The starting design was a helical minibinder of 92 residues, modelled with its fourth and fifth helices lying against the strands and neighbouring loops of a DUF1344 domain-containing protein from Hyphomicrobiales. All structures described here were computed, and every effect on binding is a prediction drawn from them, not a measurement.

Target sequence: MIGLVGLCSLAGLQATSAHAASVTNQNGEPHTLAVTEDGVKSELVVGAGETLTFCLTGCFITLPNGDRAALAGPESVELVGDGAIINR

Starting binder: SPLATISAVRELGRRGLSIEETVEALEILIMAVEREGSRRVVREAIEAAKELVKRNFSEAEVEELSELKEDDPEVVIQYLEFFRMKLRKRLQ

Modelled complex:
């Protein structure tokens, strides 16, 4: 009497986002952030009104206006105009 | 004296420091910039930080320091604190 329990569903390594940042684009058009995370440079396109989770391990960002910031934890970034409000 | 302190930290970074020593060196740079945030102090702190972190971070990460403005000591401190935090996490 051997029951093989084939649960195929609990494979999820749920990434905790306790240190992830969020970005919300308050503008009416897409805006792009330059992001450097763990040595990997990328561009993050945030659609009008979109909220994304990013910066899972901390990162450097460059805003459309050229301003720079370092994000270490669960910051909330609000894109307004070509800049941002960063709530730490 | 902040410039002499920064110069000494930079020289130690060239020789190589342990991760723990690098954390302490970054703290010294942060305090120097907080005490005197002049353009020259800020510039020298950026260059010292690059020497301190280059053994433990990628070229792309180190180059983020090269993009900083000398007239914004608050942003420079934020970047130094970031590197210190990342290194402290490695010690845990």
């Amino acid at each position: 009497m051997i029951g093989l329990v084939g649960l195929c569903s609990l494979a999820g390594l749920q990434a905790t986002s306790a240190h992830a940042a969020s970005v919300t684009n308050q503008n009416g058009e897409p805006h792009t952030l330059a992001v450097t995370e763990d040595g990997v440079k990328s561009e993050l396109v945030v659609g009008a009104g979109e909220t994304l989770t990013f910066c899972l391990t901390g990162c450097f960002i460059t805003l459309p206006n050229g301003d720079r910031a370092a994000l270490a934890g669960p910051e909330s970034v609000e894109l307004v105009g070509d800049g941002a409000i960063i709530n730490r | 004296s902040p410039l002499a302190t920064i110069s000494a930290v930079r020289e130690l970074g060239r020789r190589g420091l342990s991760i723990e020593e690098t954390v302490e060196a970054l703290e010294i740079l942060i305090m120097a910039v907080e005490r005197e945030g002049s353009r020259r102090v800020v510039r020298e702190a950026i260059e010292a930080a690059k020497e301190l972190v280059k053994r433990n971070f990628s070229e792309a990460e180190v180059e983020e320091l090269s993009e900083l403005k000398e007239d914004d000591p608050e942003v420079v401190i934020q970047y130094l604190e970031f590197f210190r935090m990342k290194l402290r996490k490695r010690l845990q």

From helix 5, the binder's Y79, F82 and F83 gathered around target F60, while Q78 hydrogen-bonded to the backbone of target A70 and K86 formed a salt bridge with target D38. From helix 4, E64 and E67 paired with target R68, and A60 and E61 rested against target G39. This design was the first incumbent, the best so far, on which replacements were made and judged.

After M to R at position 85 and K to A at position 89, predicted affinity stood about level with the incumbent's. In helix 5, arginine leaned on target A72 as methionine had, and alanine gave up only a glancing contact with target H19. Neither replacement was kept.

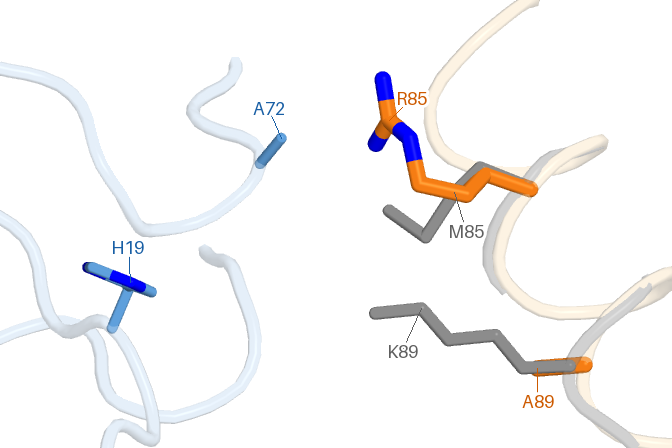
M to R at 85 and K to A at 89 near target H19 and A72, with old side chains gray, new ones orange and target residues blue. These views use one predicted model apiece and draw its polar contacts as dashes; a bond that most other predictions lack is treated as absent in the text.

The design with D to E at position 72 roughly matched the incumbent in predicted binding. This loop residue had lacked a stable partner, and the longer glutamate came near the like charge of target D67 at no evident cost. Aspartate stayed.

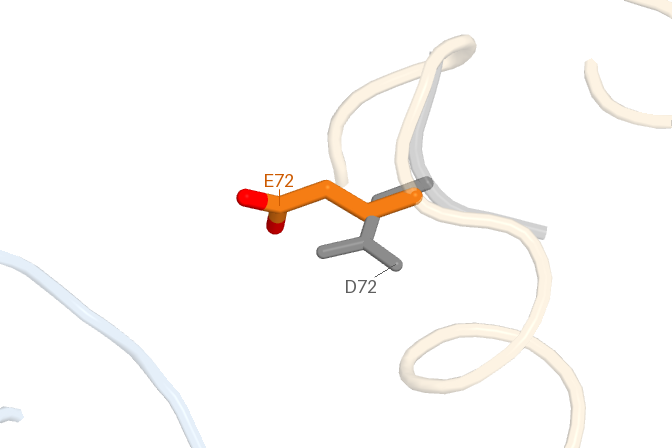
D to E at 72, with no target residue near enough to draw.

F to Y at position 82 with M to V at position 85 rendered the binder far less potent in the prediction. F82 had lain against target G58, C59, F60 and A70, and M85 against A72, but the variant could not be placed reliably. Burying a hydroxyl may have been costly, or the β-branched valine may have suited the helix poorly; the two were not separated.

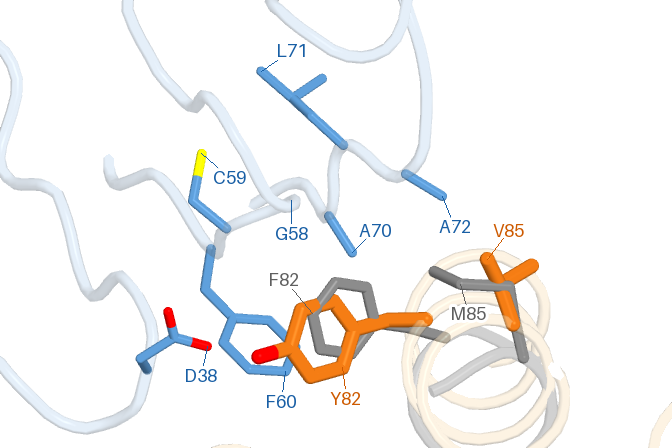
F to Y at 82 and M to V at 85, with target G58, C59, F60, A70 and A72.

E to W at position 61 brought a large predicted loss of affinity. The helix 4 glutamate had sat against target D38 and G39, despite sharing the charge of D38. Tryptophan removed that charge but left no dependable binding arrangement, perhaps because its ring was too bulky beside the target loop.

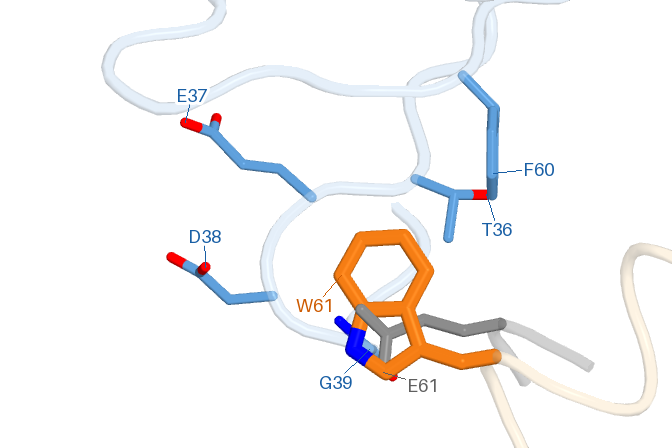
E to W at 61, beside target T36, D38, G39 and F60.

With E to I at position 64, computed affinity remained close to the incumbent's. The glutamate had hydrogen-bonded to target T36, touched F60 and paired with R68. Isoleucine made no lasting contact and the binder sat differently, so the tie did not show that those interactions were dispensable in the original orientation. E64 was retained.

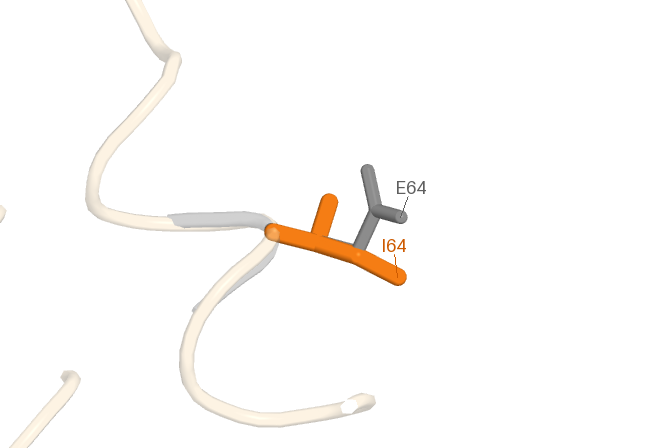
E to I at 64, with the old binder laid onto the new pose and no target residue close enough to draw.

The design combining S to I at position 58 and E to Y at position 61 was predicted to underperform the incumbent by a wide margin. S58, in a loop, had only grazed target G39, and the variant found no convincing placement. Another aromatic ring at 61 again suggested crowding, although the isoleucine may have contributed.

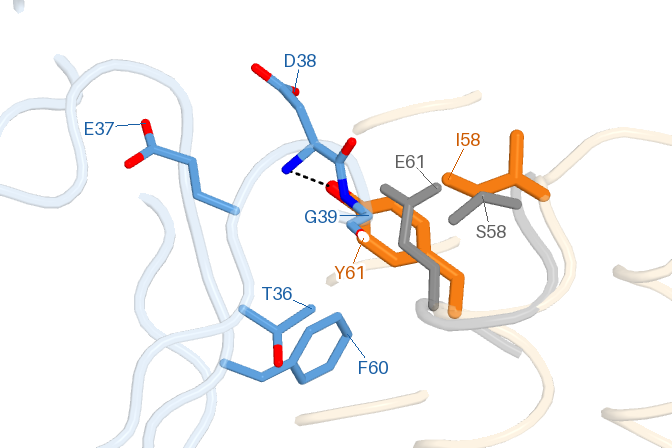
S to I at 58 and E to Y at 61, near target T36, D38, G39 and F60.

V to L at position 76 with F to L at position 82 made the binder more potent, as modelled. L76 had no regular target contact, like the valine before it. L82 kept the phenylalanine's partners and also reached target A72. Elsewhere, binder V75 settled against target R68, Q78 against target R88, and K86 gained a hydrogen bond to the backbone of target G58. A smaller hydrophobic side chain may have let helix 5 seat more snugly, though neither replacement was tested alone. Both passed into the new incumbent.

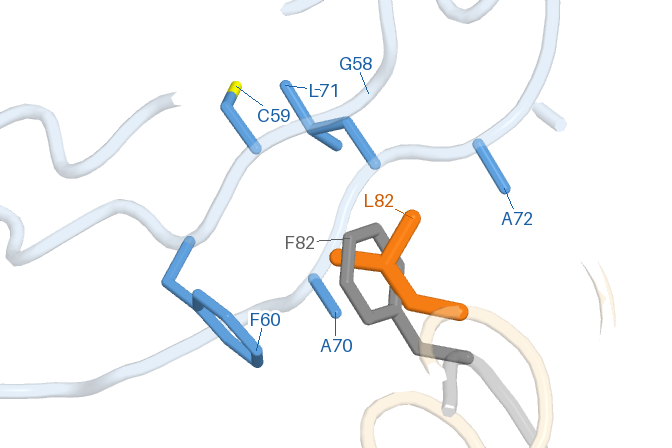
F to L at 82, among target G58, C59, F60, A70, L71 and A72.

K to Y at position 69 gave a steep loss in predicted affinity. The loop lysine had brushed target D67, and tyrosine brushed G66 instead. Losing a positive charge near an aspartate might have mattered, but such faint contacts did not explain the size of the drop.

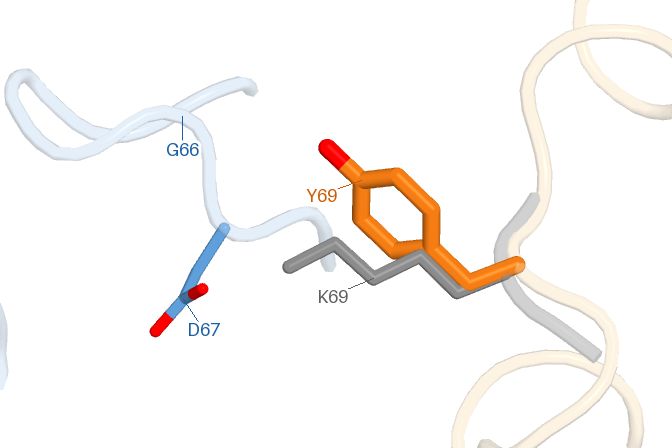
K to Y at 69, near target G66 and D67.

After K to D at position 89, expected affinity fell far below the incumbent's. In the incumbent, K89 hydrogen-bonded to target H19; with aspartate, no trustworthy complex emerged. Since alanine had been tolerated here in an earlier pair, the short acidic side chain may have mattered more than the missing lysine.

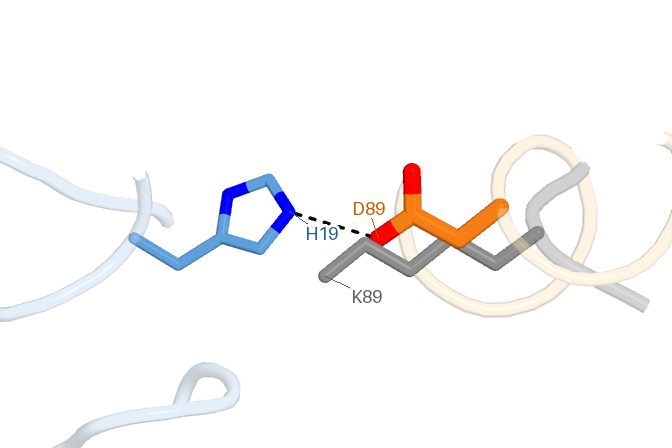
K to D at 89, with target H19.

The design with E to Q at position 24 far outperformed the incumbent in computed binding. Neither side chain at this helix 2 position held a contact with the target, so the interface offered no explanation. Removing a negative charge may have acted indirectly. This design became the incumbent, carrying Q24 forward with L76 and L82.

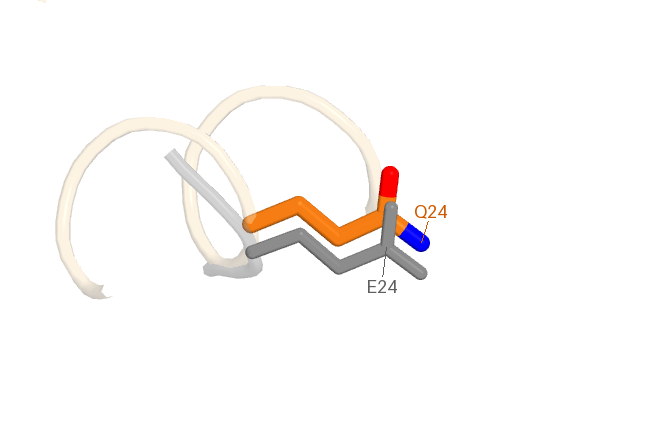
E to Q at 24, with no target residue within drawing distance.

L to Y at position 68 with L to A at position 82 left the binder less potent by prediction. Loop residue L68 had skimmed target R68, while L82 had covered target G58, C59, F60 and A70. The binder shifted, and neither new residue engaged the target. Alanine was plausibly too small for that patch, though the tyrosine's share remained unknown.

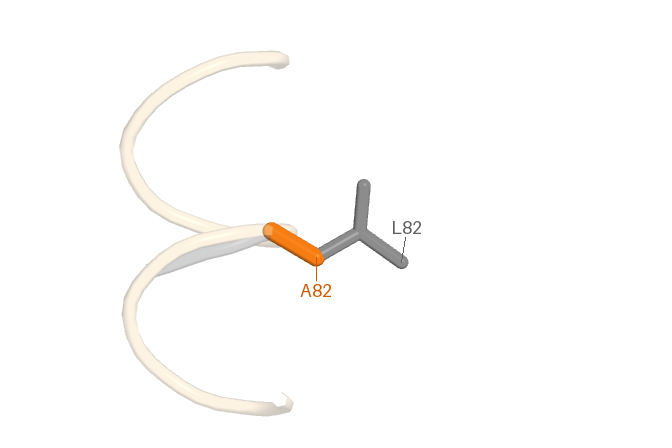
L to A at 82, with the old binder laid onto the new pose and no target residue near enough to show.

Y to L at position 79 produced a large loss of modelled affinity. Leucine still met target F60 and A70 but no longer A69. Binder E64 lost its bonds to target T36 and R68, and L82 parted from target F60. New contacts of binder L68 with F60 and Q78 with A70 did not compensate, suggesting that the tyrosine had helped hold both helices in register.

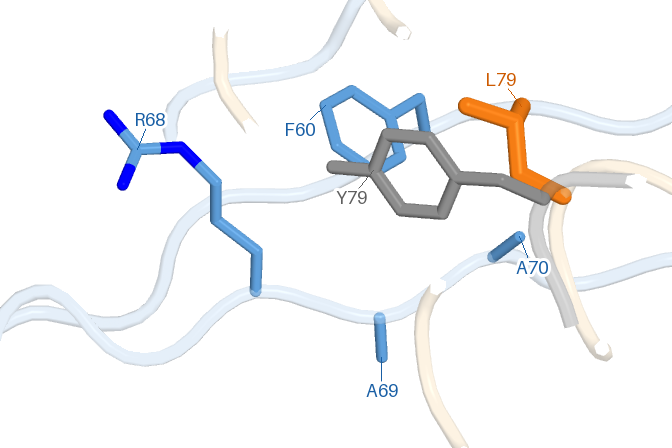
Y to L at 79, with target F60, R68, A69 and A70.

Predicted affinity after E to P at position 61 stood below the incumbent's. The residue's contacts with target D38 and G39 disappeared, and the binder took another orientation. Proline, which lacks a backbone amide hydrogen, may have disturbed helix 4.

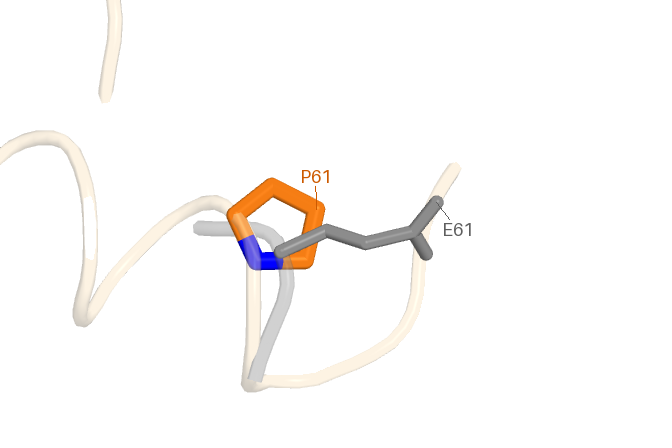
E to P at 61, with the old binder laid onto the new pose and no target residue in range.

The design pairing Q to L at position 78 with K to T at position 86 fell far short of the incumbent in predicted binding. Q78 had bonded to the backbone of target A70, and K86 to target D38 and the backbone of G58. The variant had no reliable placement. Leucine's side chain cannot hydrogen-bond, and threonine lacks lysine's reach and charge, so either could have been responsible.

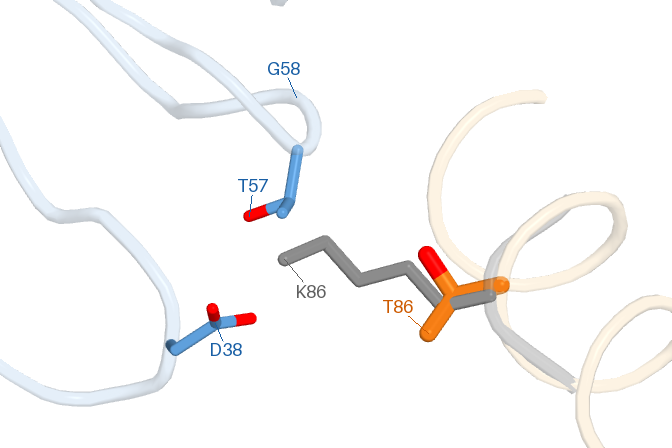
K to T at 86, with the variant laid onto the earlier design's pose beside target D38, T57 and G58.

E to D at position 64 was predicted to render the binder much less potent. Aspartate kept the salt bridge with target R68 but, being one methylene shorter, no longer reached T36 or F60. Binder A60 and E61 lost their packing against target G39 and D38, respectively. A new hydrogen bond from E61 to the G39 backbone and a salt bridge from binder K69 to target D67 did not make up the difference. Charge alone seemed insufficient in this orientation.

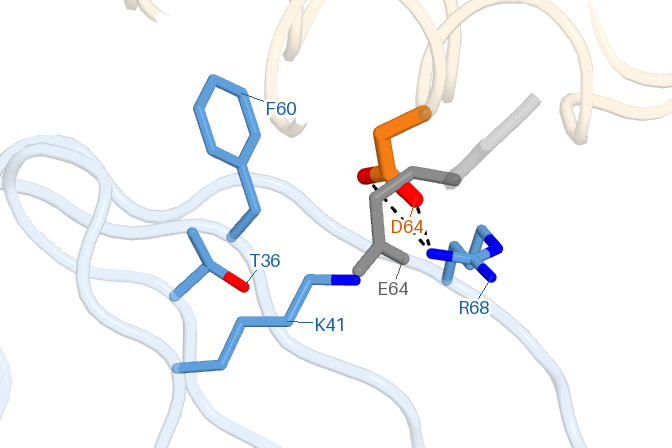
E to D at 64, with target T36, K41, F60 and R68.

E to K at position 64 led to a large predicted affinity loss. Lysine kept none of the glutamate's contacts, and the binder moved, possibly repelled by target R68. Isoleucine had also displaced an earlier design without such a penalty, so lost contacts were probably not the whole cause.

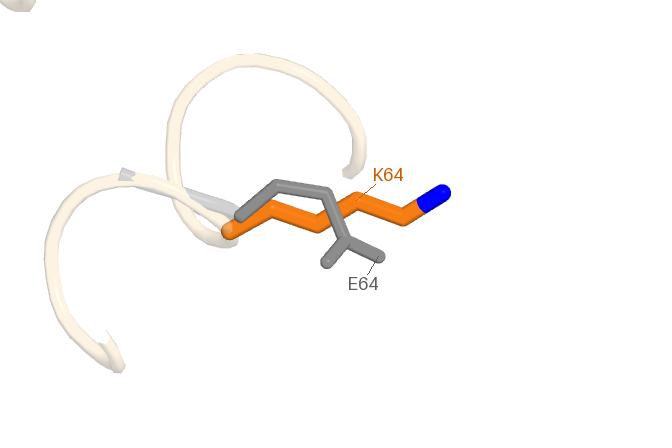
E to K at 64, with the old binder laid onto the new pose and no target residue close enough to show.

The best design overall therefore carried E to Q at position 24, V to L at position 76 and F to L at position 82. It was predicted to bind far better than the start, through a confidently modelled interface.

Final binder: SPLATISAVRELGRRGLSIEETVQALEILIMAVEREGSRRVVREAIEAAKELVKRNFSEAEVEELSELKEDDPEVLIQYLELFRMKLRKRLQ

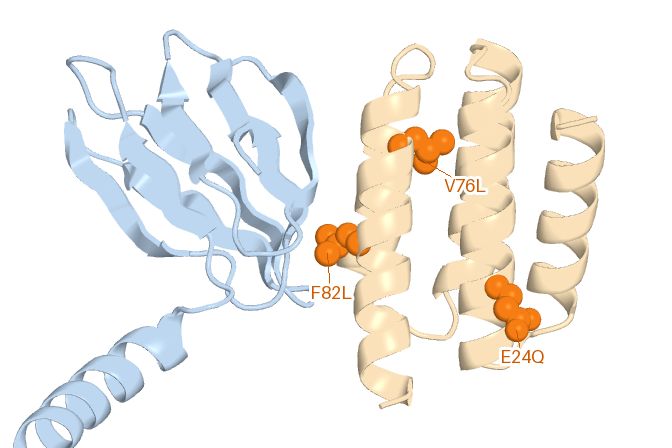
The final complex, with the target pale blue, the binder pale orange and side chains that differ from the start as orange spheres.

For this target, the predictions favored hydrophobic cover over F60 and its neighbours, supplied by binder Y79, the untested F83 and a medium-sized nonpolar residue at 82, where leucine appeared in a better design than tyrosine or alanine did. Around that core they favored long polar side chains: glutamate at 64 to span target T36 and R68, and, judged only as a pair, glutamine at 78 for the target's A70 backbone and lysine at 86 for its D38 and G58. Away from the interface, they preferred glutamine to glutamate at 24. They disfavored aromatic residues or proline at 61, aspartate or lysine at 64, tyrosine at 69, leucine at 79 and aspartate at 89.